A minibinder against the integrase of prophage CP-933R

A binder at this site on the integrase of prophage CP-933R, from Enterobacterales, faced a mixed surface. The target's nonpolar Ile48, Leu49, Met51 and Val123 lay among the positive charges of Arg21 and Lys56 and the rings of His22 and Tyr96. The problem was to cover the greasy groups without depriving polar ones of partners.

Target sequence: MESEKGQSQNLWKFAVYSGLRHGELAALAWEDVDFEKGIVNVRRNLTILDMFGPPKTNAGIRTVALLQPALEALKEQYKLTGHHRKSEITFYHREYGRTEKQKLHFVFMPRVCNEKQKPYYSVSSLGTRWNAAVKRAGIRRRNPYHTRHTFACWLLTAGANPAFIASQMGHETAQMVYEIYGMWIDDMNDEQIAMLNARLS

Starting binder: SRMLRILLKYAKKFVKLAKKLDEEAYQKFKHILSVVENINEEDEDVEEYYEQIADYMIKFAEQLKDPEAEKLLKEFKKAIQ

The 81-residue binder met the target mainly through its second and third helices and the loop between them. All structures here were computed, and every verdict on binding came from a prediction about the interface rather than a measurement. Each design was made from, and compared with, the best so far, called the working design.

The first design changed two binder loop residues: glutamate 42 to leucine and glutamate 44 to lysine. Glu42 had grazed the target's Tyr145, and Glu44 had rested against it. Predicted binding was greatly reduced. The binder shifted, leaving Leu42 without a steady partner and Lys44 against the target's Tyr145 and His146. Losing negative charge near a basic surface may have hurt, though neither change was tested alone.

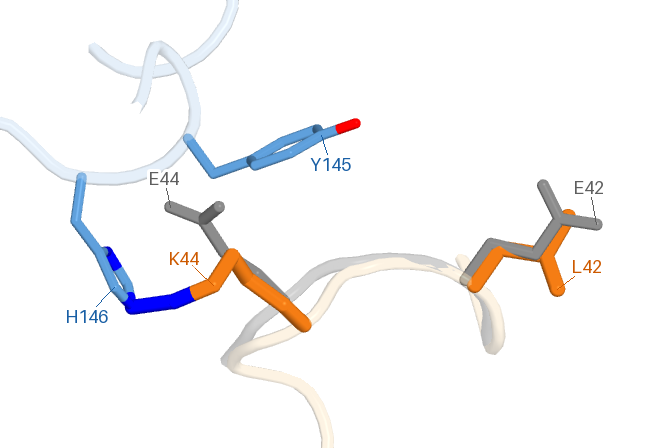
Glutamate 44 to lysine and glutamate 42 to leucine near the target's Tyr145 and His146, with the old binder laid onto the new pose, old side chains gray, new ones orange and target residues blue. In every panel, a dashed line is a polar contact in that particular model; the text counts only contacts that most of the models share.

In the binder's third helix, glutamate 48 to aspartate shortened a residue that formed a salt bridge with the target's Arg21. Predicted binding was essentially unchanged. Asp48 paired with both Arg21 and the target's Lys56, so the shorter acid apparently served equally well.

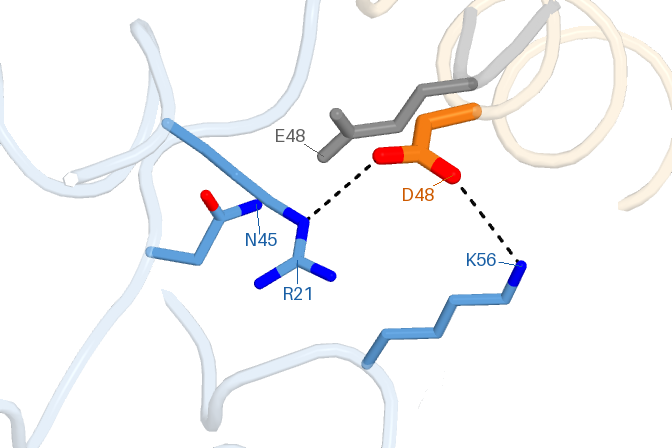
Glutamate 48 to aspartate, with the target's Arg21, Asn45 and Lys56.

Tyrosine 49 to aspartate came with lysine 59 to arginine. The binder's Tyr49 had packed against the target's Ile48 and Val123, while Lys59 brushed the target's Tyr96. The pair was predicted to destabilize the complex severely. Arg59 lay against Tyr96, but Asp49 no longer reached Val123, and the binder's Gln52 lost its hydrogen bond to the backbone of Ile48. Replacing a broad ring with a small charge on a nonpolar patch was the likelier cause.

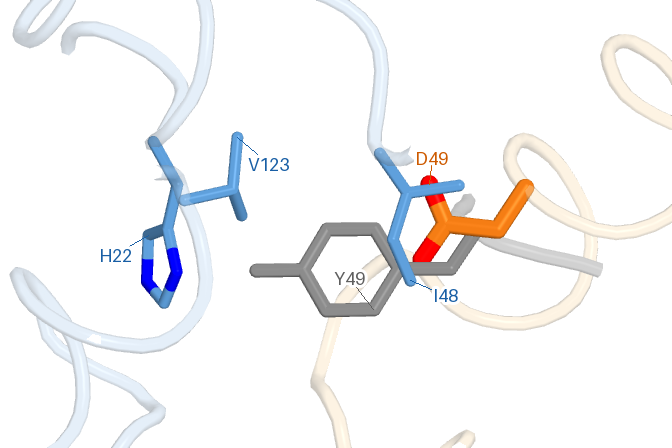
Tyrosine 49 to aspartate, with the target's His22, Ile48 and Val123.

Glutamate 51 to glycine removed the binder side chain that paired with the target's Lys56. Predicted binding stayed about level. Gly51 made no steady contact, which suggested that the salt bridge had contributed little, as is common for charge pairs exposed to water.

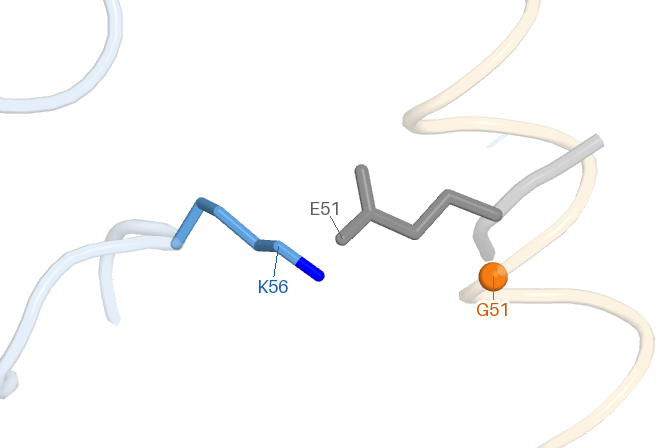
Glutamate 51 to glycine, with the target's Lys56.

Tyrosine 49 to valine put a small branched side chain in place of the binder's ring on the target's Ile48 and Val123. Predicted binding fell sharply, and no reliable pose emerged. This single change suggested that nonpolar character was insufficient without the ring's size and reach.

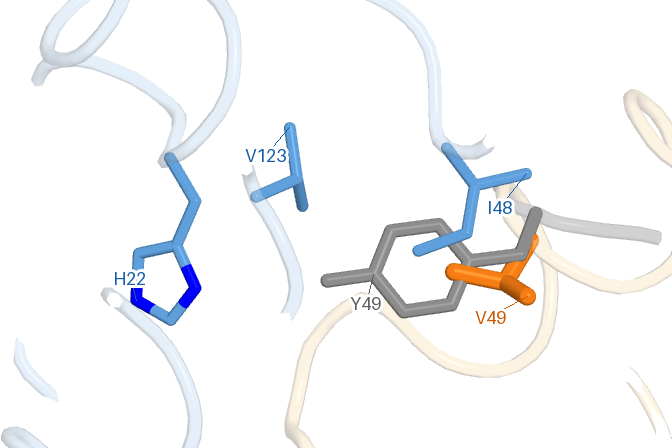
Tyrosine 49 to valine, with the target's His22, Ile48 and Val123.

In the binder's second helix, lysine 28 to phenylalanine replaced a residue with no steady target contact. The change left predicted binding much as it was. The ring only skimmed the target's Leu49 and Met51, probably burying too little surface to matter.

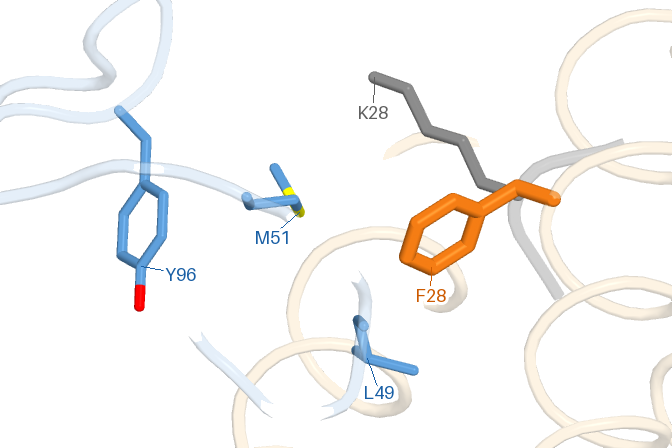
Lysine 28 to phenylalanine, with the target's Leu49, Met51 and Tyr96.

Another design combined tyrosine 49 to asparagine with isoleucine 53 to leucine. Both old binder residues had touched the target's Ile48, and the tyrosine also reached Val123. Predicted binding was reduced. Leu53 covered the target's Ile48 and Leu49, and new hydrogen bonds appeared elsewhere, but Asn49 missed Val123. The lost ring was again the probable cost.

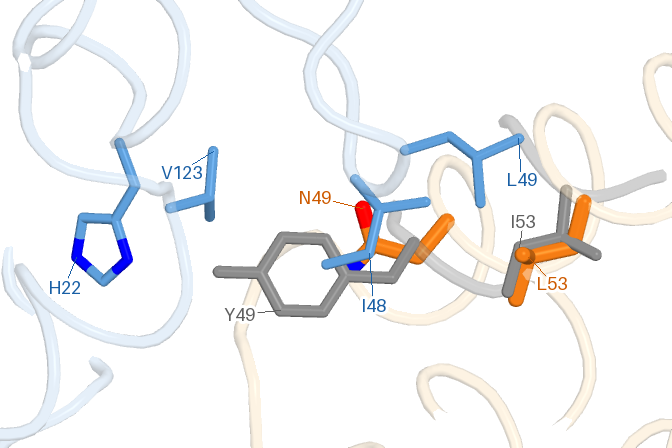
Tyrosine 49 to asparagine and isoleucine 53 to leucine, with the target's His22, Ile48, Leu49 and Val123.

Lysine 28 to isoleucine, at a binder position without a steady partner, accompanied glutamate 48 to lysine, at the salt bridge to the target's Arg21. Together they were predicted to destabilize the complex greatly. The binder could not be placed with confidence. Repulsion between the new lysine and Arg21 was plausible, although the isoleucine could not be excluded as a cause.

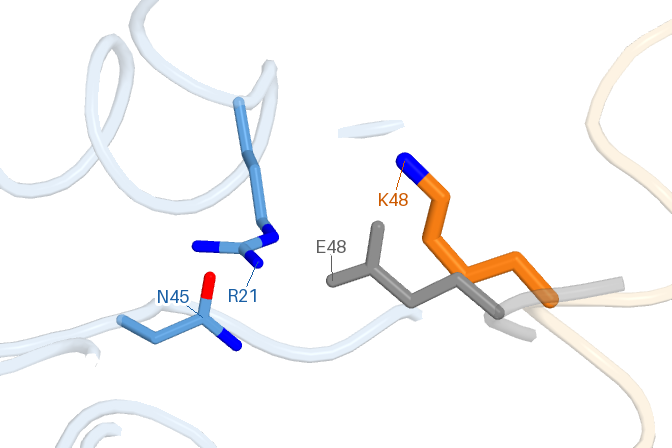
Glutamate 48 to lysine, with the target's Arg21 and Asn45.

Aspartate 45 to glutamine was paired with isoleucine 53 to methionine. The binder's Asp45, in the loop, had lightly touched the target's His22 and Arg148, and Ile53 had packed on the target's Ile48. Predicted binding declined. Gln45 lay against His22 and hydrogen-bonded to its backbone, and Met53 spanned the target's Ile48 and Leu49. However, the binder's His31 lost its hydrogen bond to the Leu49 backbone, which may have offset those gains.

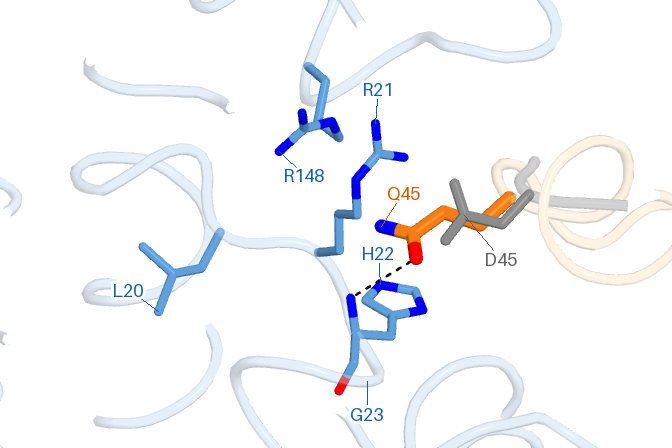
Aspartate 45 to glutamine, with the target's Arg21, His22 and Arg148.

Glutamate 44 to tyrosine and tyrosine 56 to proline altered binder residues that had rested, respectively, on the target's Tyr145 and on its Leu49 and Met51. The result was reduced predicted binding. Tyr44 lay instead against the target's Ile48 and Val123, while Pro56 touched only Leu49. Proline, lacking a backbone hydrogen-bond donor, may also have strained the third helix.

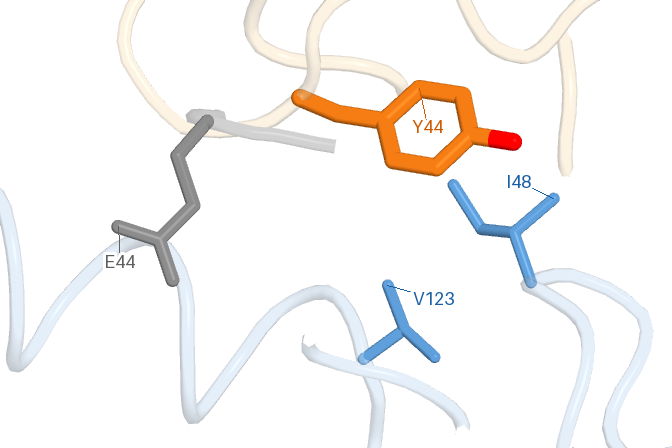
Glutamate 44 to tyrosine, with the target's Ile48 and Val123 and the old binder laid onto the new pose.

Isoleucine 53 to arginine and tyrosine 56 to lysine replaced binder side chains covering the target's Ile48, Leu49 and Met51. Predicted binding dropped steeply, with no dependable pose. Positive charges on this greasy stretch would probably have been costly to strip of water.

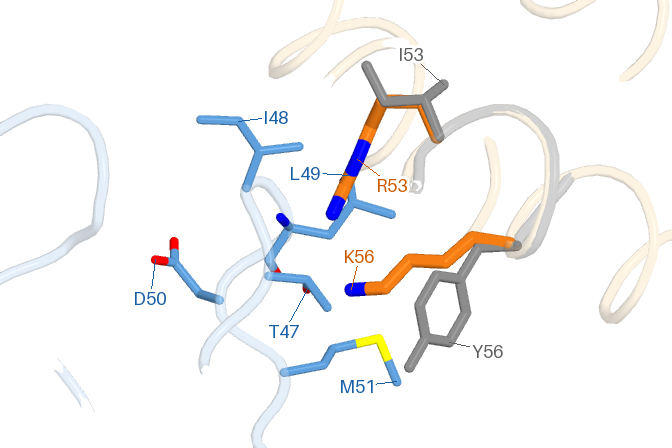
Tyrosine 56 to lysine and isoleucine 53 to arginine, laid onto the earlier design's pose, with the target's Ile48, Leu49 and Met51.

Aspartate 45 to glutamate lengthened the binder loop residue that had grazed the target's His22 and Arg148. Predicted binding was improved, and this replaced the starting binder as the working design. Glu45 packed against the target's Arg21 and His22 and hydrogen-bonded to the His22 backbone. The extra methylene probably let the acid settle into this basic corner.

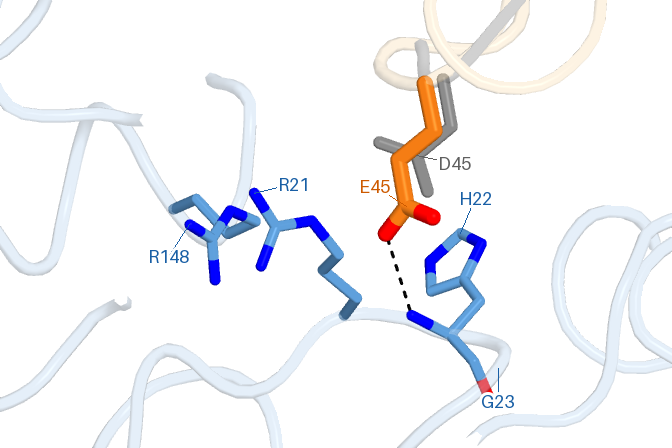
Aspartate 45 to glutamate, with the target's Arg21, His22 and Arg148.

Glutamate 48 to valine removed a binder acid that now only brushed the target's Arg21 and Lys56. The prediction for binding scarcely moved. Val48 stayed in light contact with Arg21, so a negative charge seemed optional here.

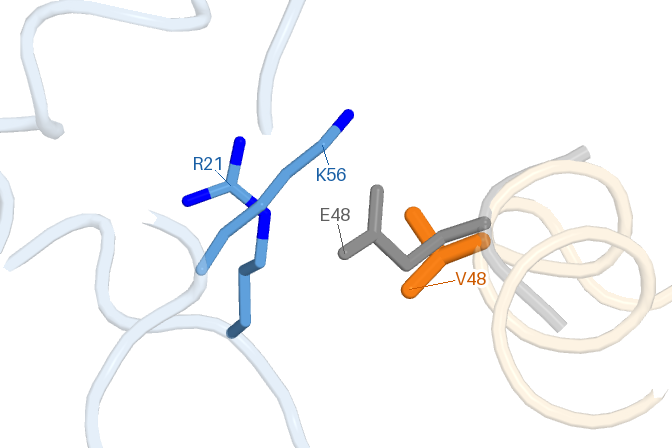
Glutamate 48 to valine, with the target's Arg21 and Lys56.

Tyrosine 56 to glutamine came with phenylalanine 60 to aspartate. The binder's Tyr56 had packed on the target's Leu49 and Met51, and Phe60 had just reached Met51. The pair was predicted to stabilize the complex, and both changes joined Glu45 in the working design. Gln56 kept the tyrosine's packing partners, while Asp60 hydrogen-bonded to the target's Tyr96. The binder's Lys28 also bonded to Tyr96, Lys59 lay against it, and Ile53 extended onto the target's Leu49. Fuller engagement of Tyr96 was a likely reason, though credit could not be divided between the changes.

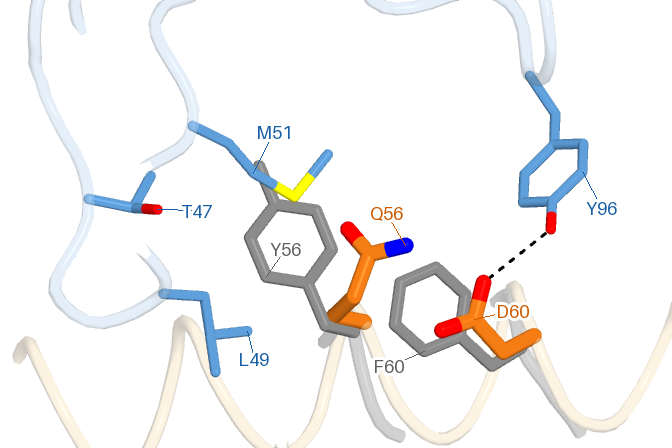
Tyrosine 56 to glutamine and phenylalanine 60 to aspartate, with the target's Leu49, Met51 and Tyr96.

Glutamate 45 to serine shortened the binder residue lying against the target's Arg21 and His22 and bonded to the latter's backbone. Predicted binding held roughly steady. Ser45 made only faint contact with His22. The contacts did not explain this tolerance, which cast doubt on whether they had accounted for glutamate's earlier gain.

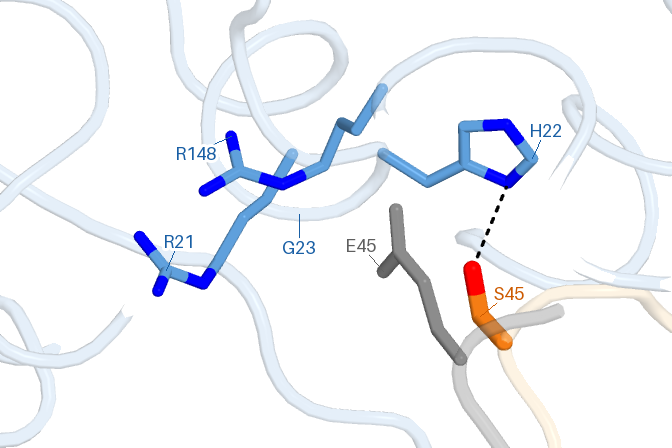
Glutamate 45 to serine, with the target's Arg21, His22 and Arg148.

Aspartate 43 to serine was combined with glutamine 56 to asparagine. The binder's Asp43 had skimmed the target's His22, and Gln56 had covered the target's Leu49 and Met51. This design showed reduced predicted binding. Ser43 grazed the target's His146, and Asn56 kept Leu49 but fell short of Met51. The shorter reach may have been responsible, as may the lost loop charge.

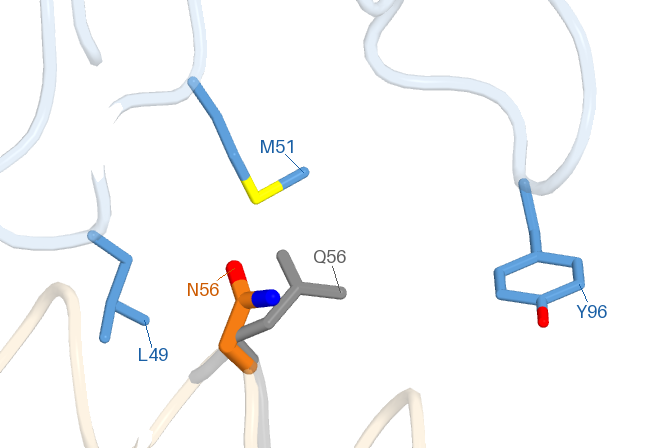
Glutamine 56 to asparagine, with the target's Leu49, Met51 and Tyr96.

The best design therefore carried aspartate 45 to glutamate, tyrosine 56 to glutamine and phenylalanine 60 to aspartate. Its predicted binding was greatly improved over the start, and its modelled interface was confident.

Final binder: SRMLRILLKYAKKFVKLAKKLDEEAYQKFKHILSVVENINEEDEEVEEYYEQIADQMIKDAEQLKDPEAEKLLKEFKKAIQ

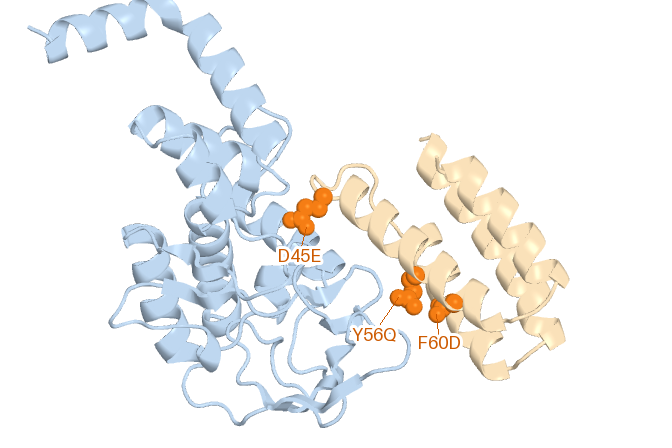
The whole final complex, with the target pale blue, the binder pale orange and the changed side chains as orange spheres.

The predictions favored a binder that covered the target's Ile48 and Leu49 with His31, Ile32, Val35, Tyr49 and Ile53, with His31 and Gln52 hydrogen-bonding to the backbone there. The clearest preference was for the large ring at binder position 49, which also reached the target's Val123. Position 53 fared best nonpolar, and position 56 with an uncharged side chain long enough to span the target's Leu49 and Met51. Around the target's Tyr96, the favored arrangement combined hydrogen bonds from the binder's Lys28 and Asp60 with packing by Lys59 and Gln63.

In the binder's loop, the predictions favored keeping Glu44, finally bonded to the backbone of the target's His146 and Thr147, and having glutamate or serine at 45. The salt bridges from binder positions 48 and 51 appeared dispensable. The predictions argued against small replacements for Tyr49 and, on the weaker evidence of paired changes, against proline or asparagine at 56 and positive charges at 44, 48, 53 or 56.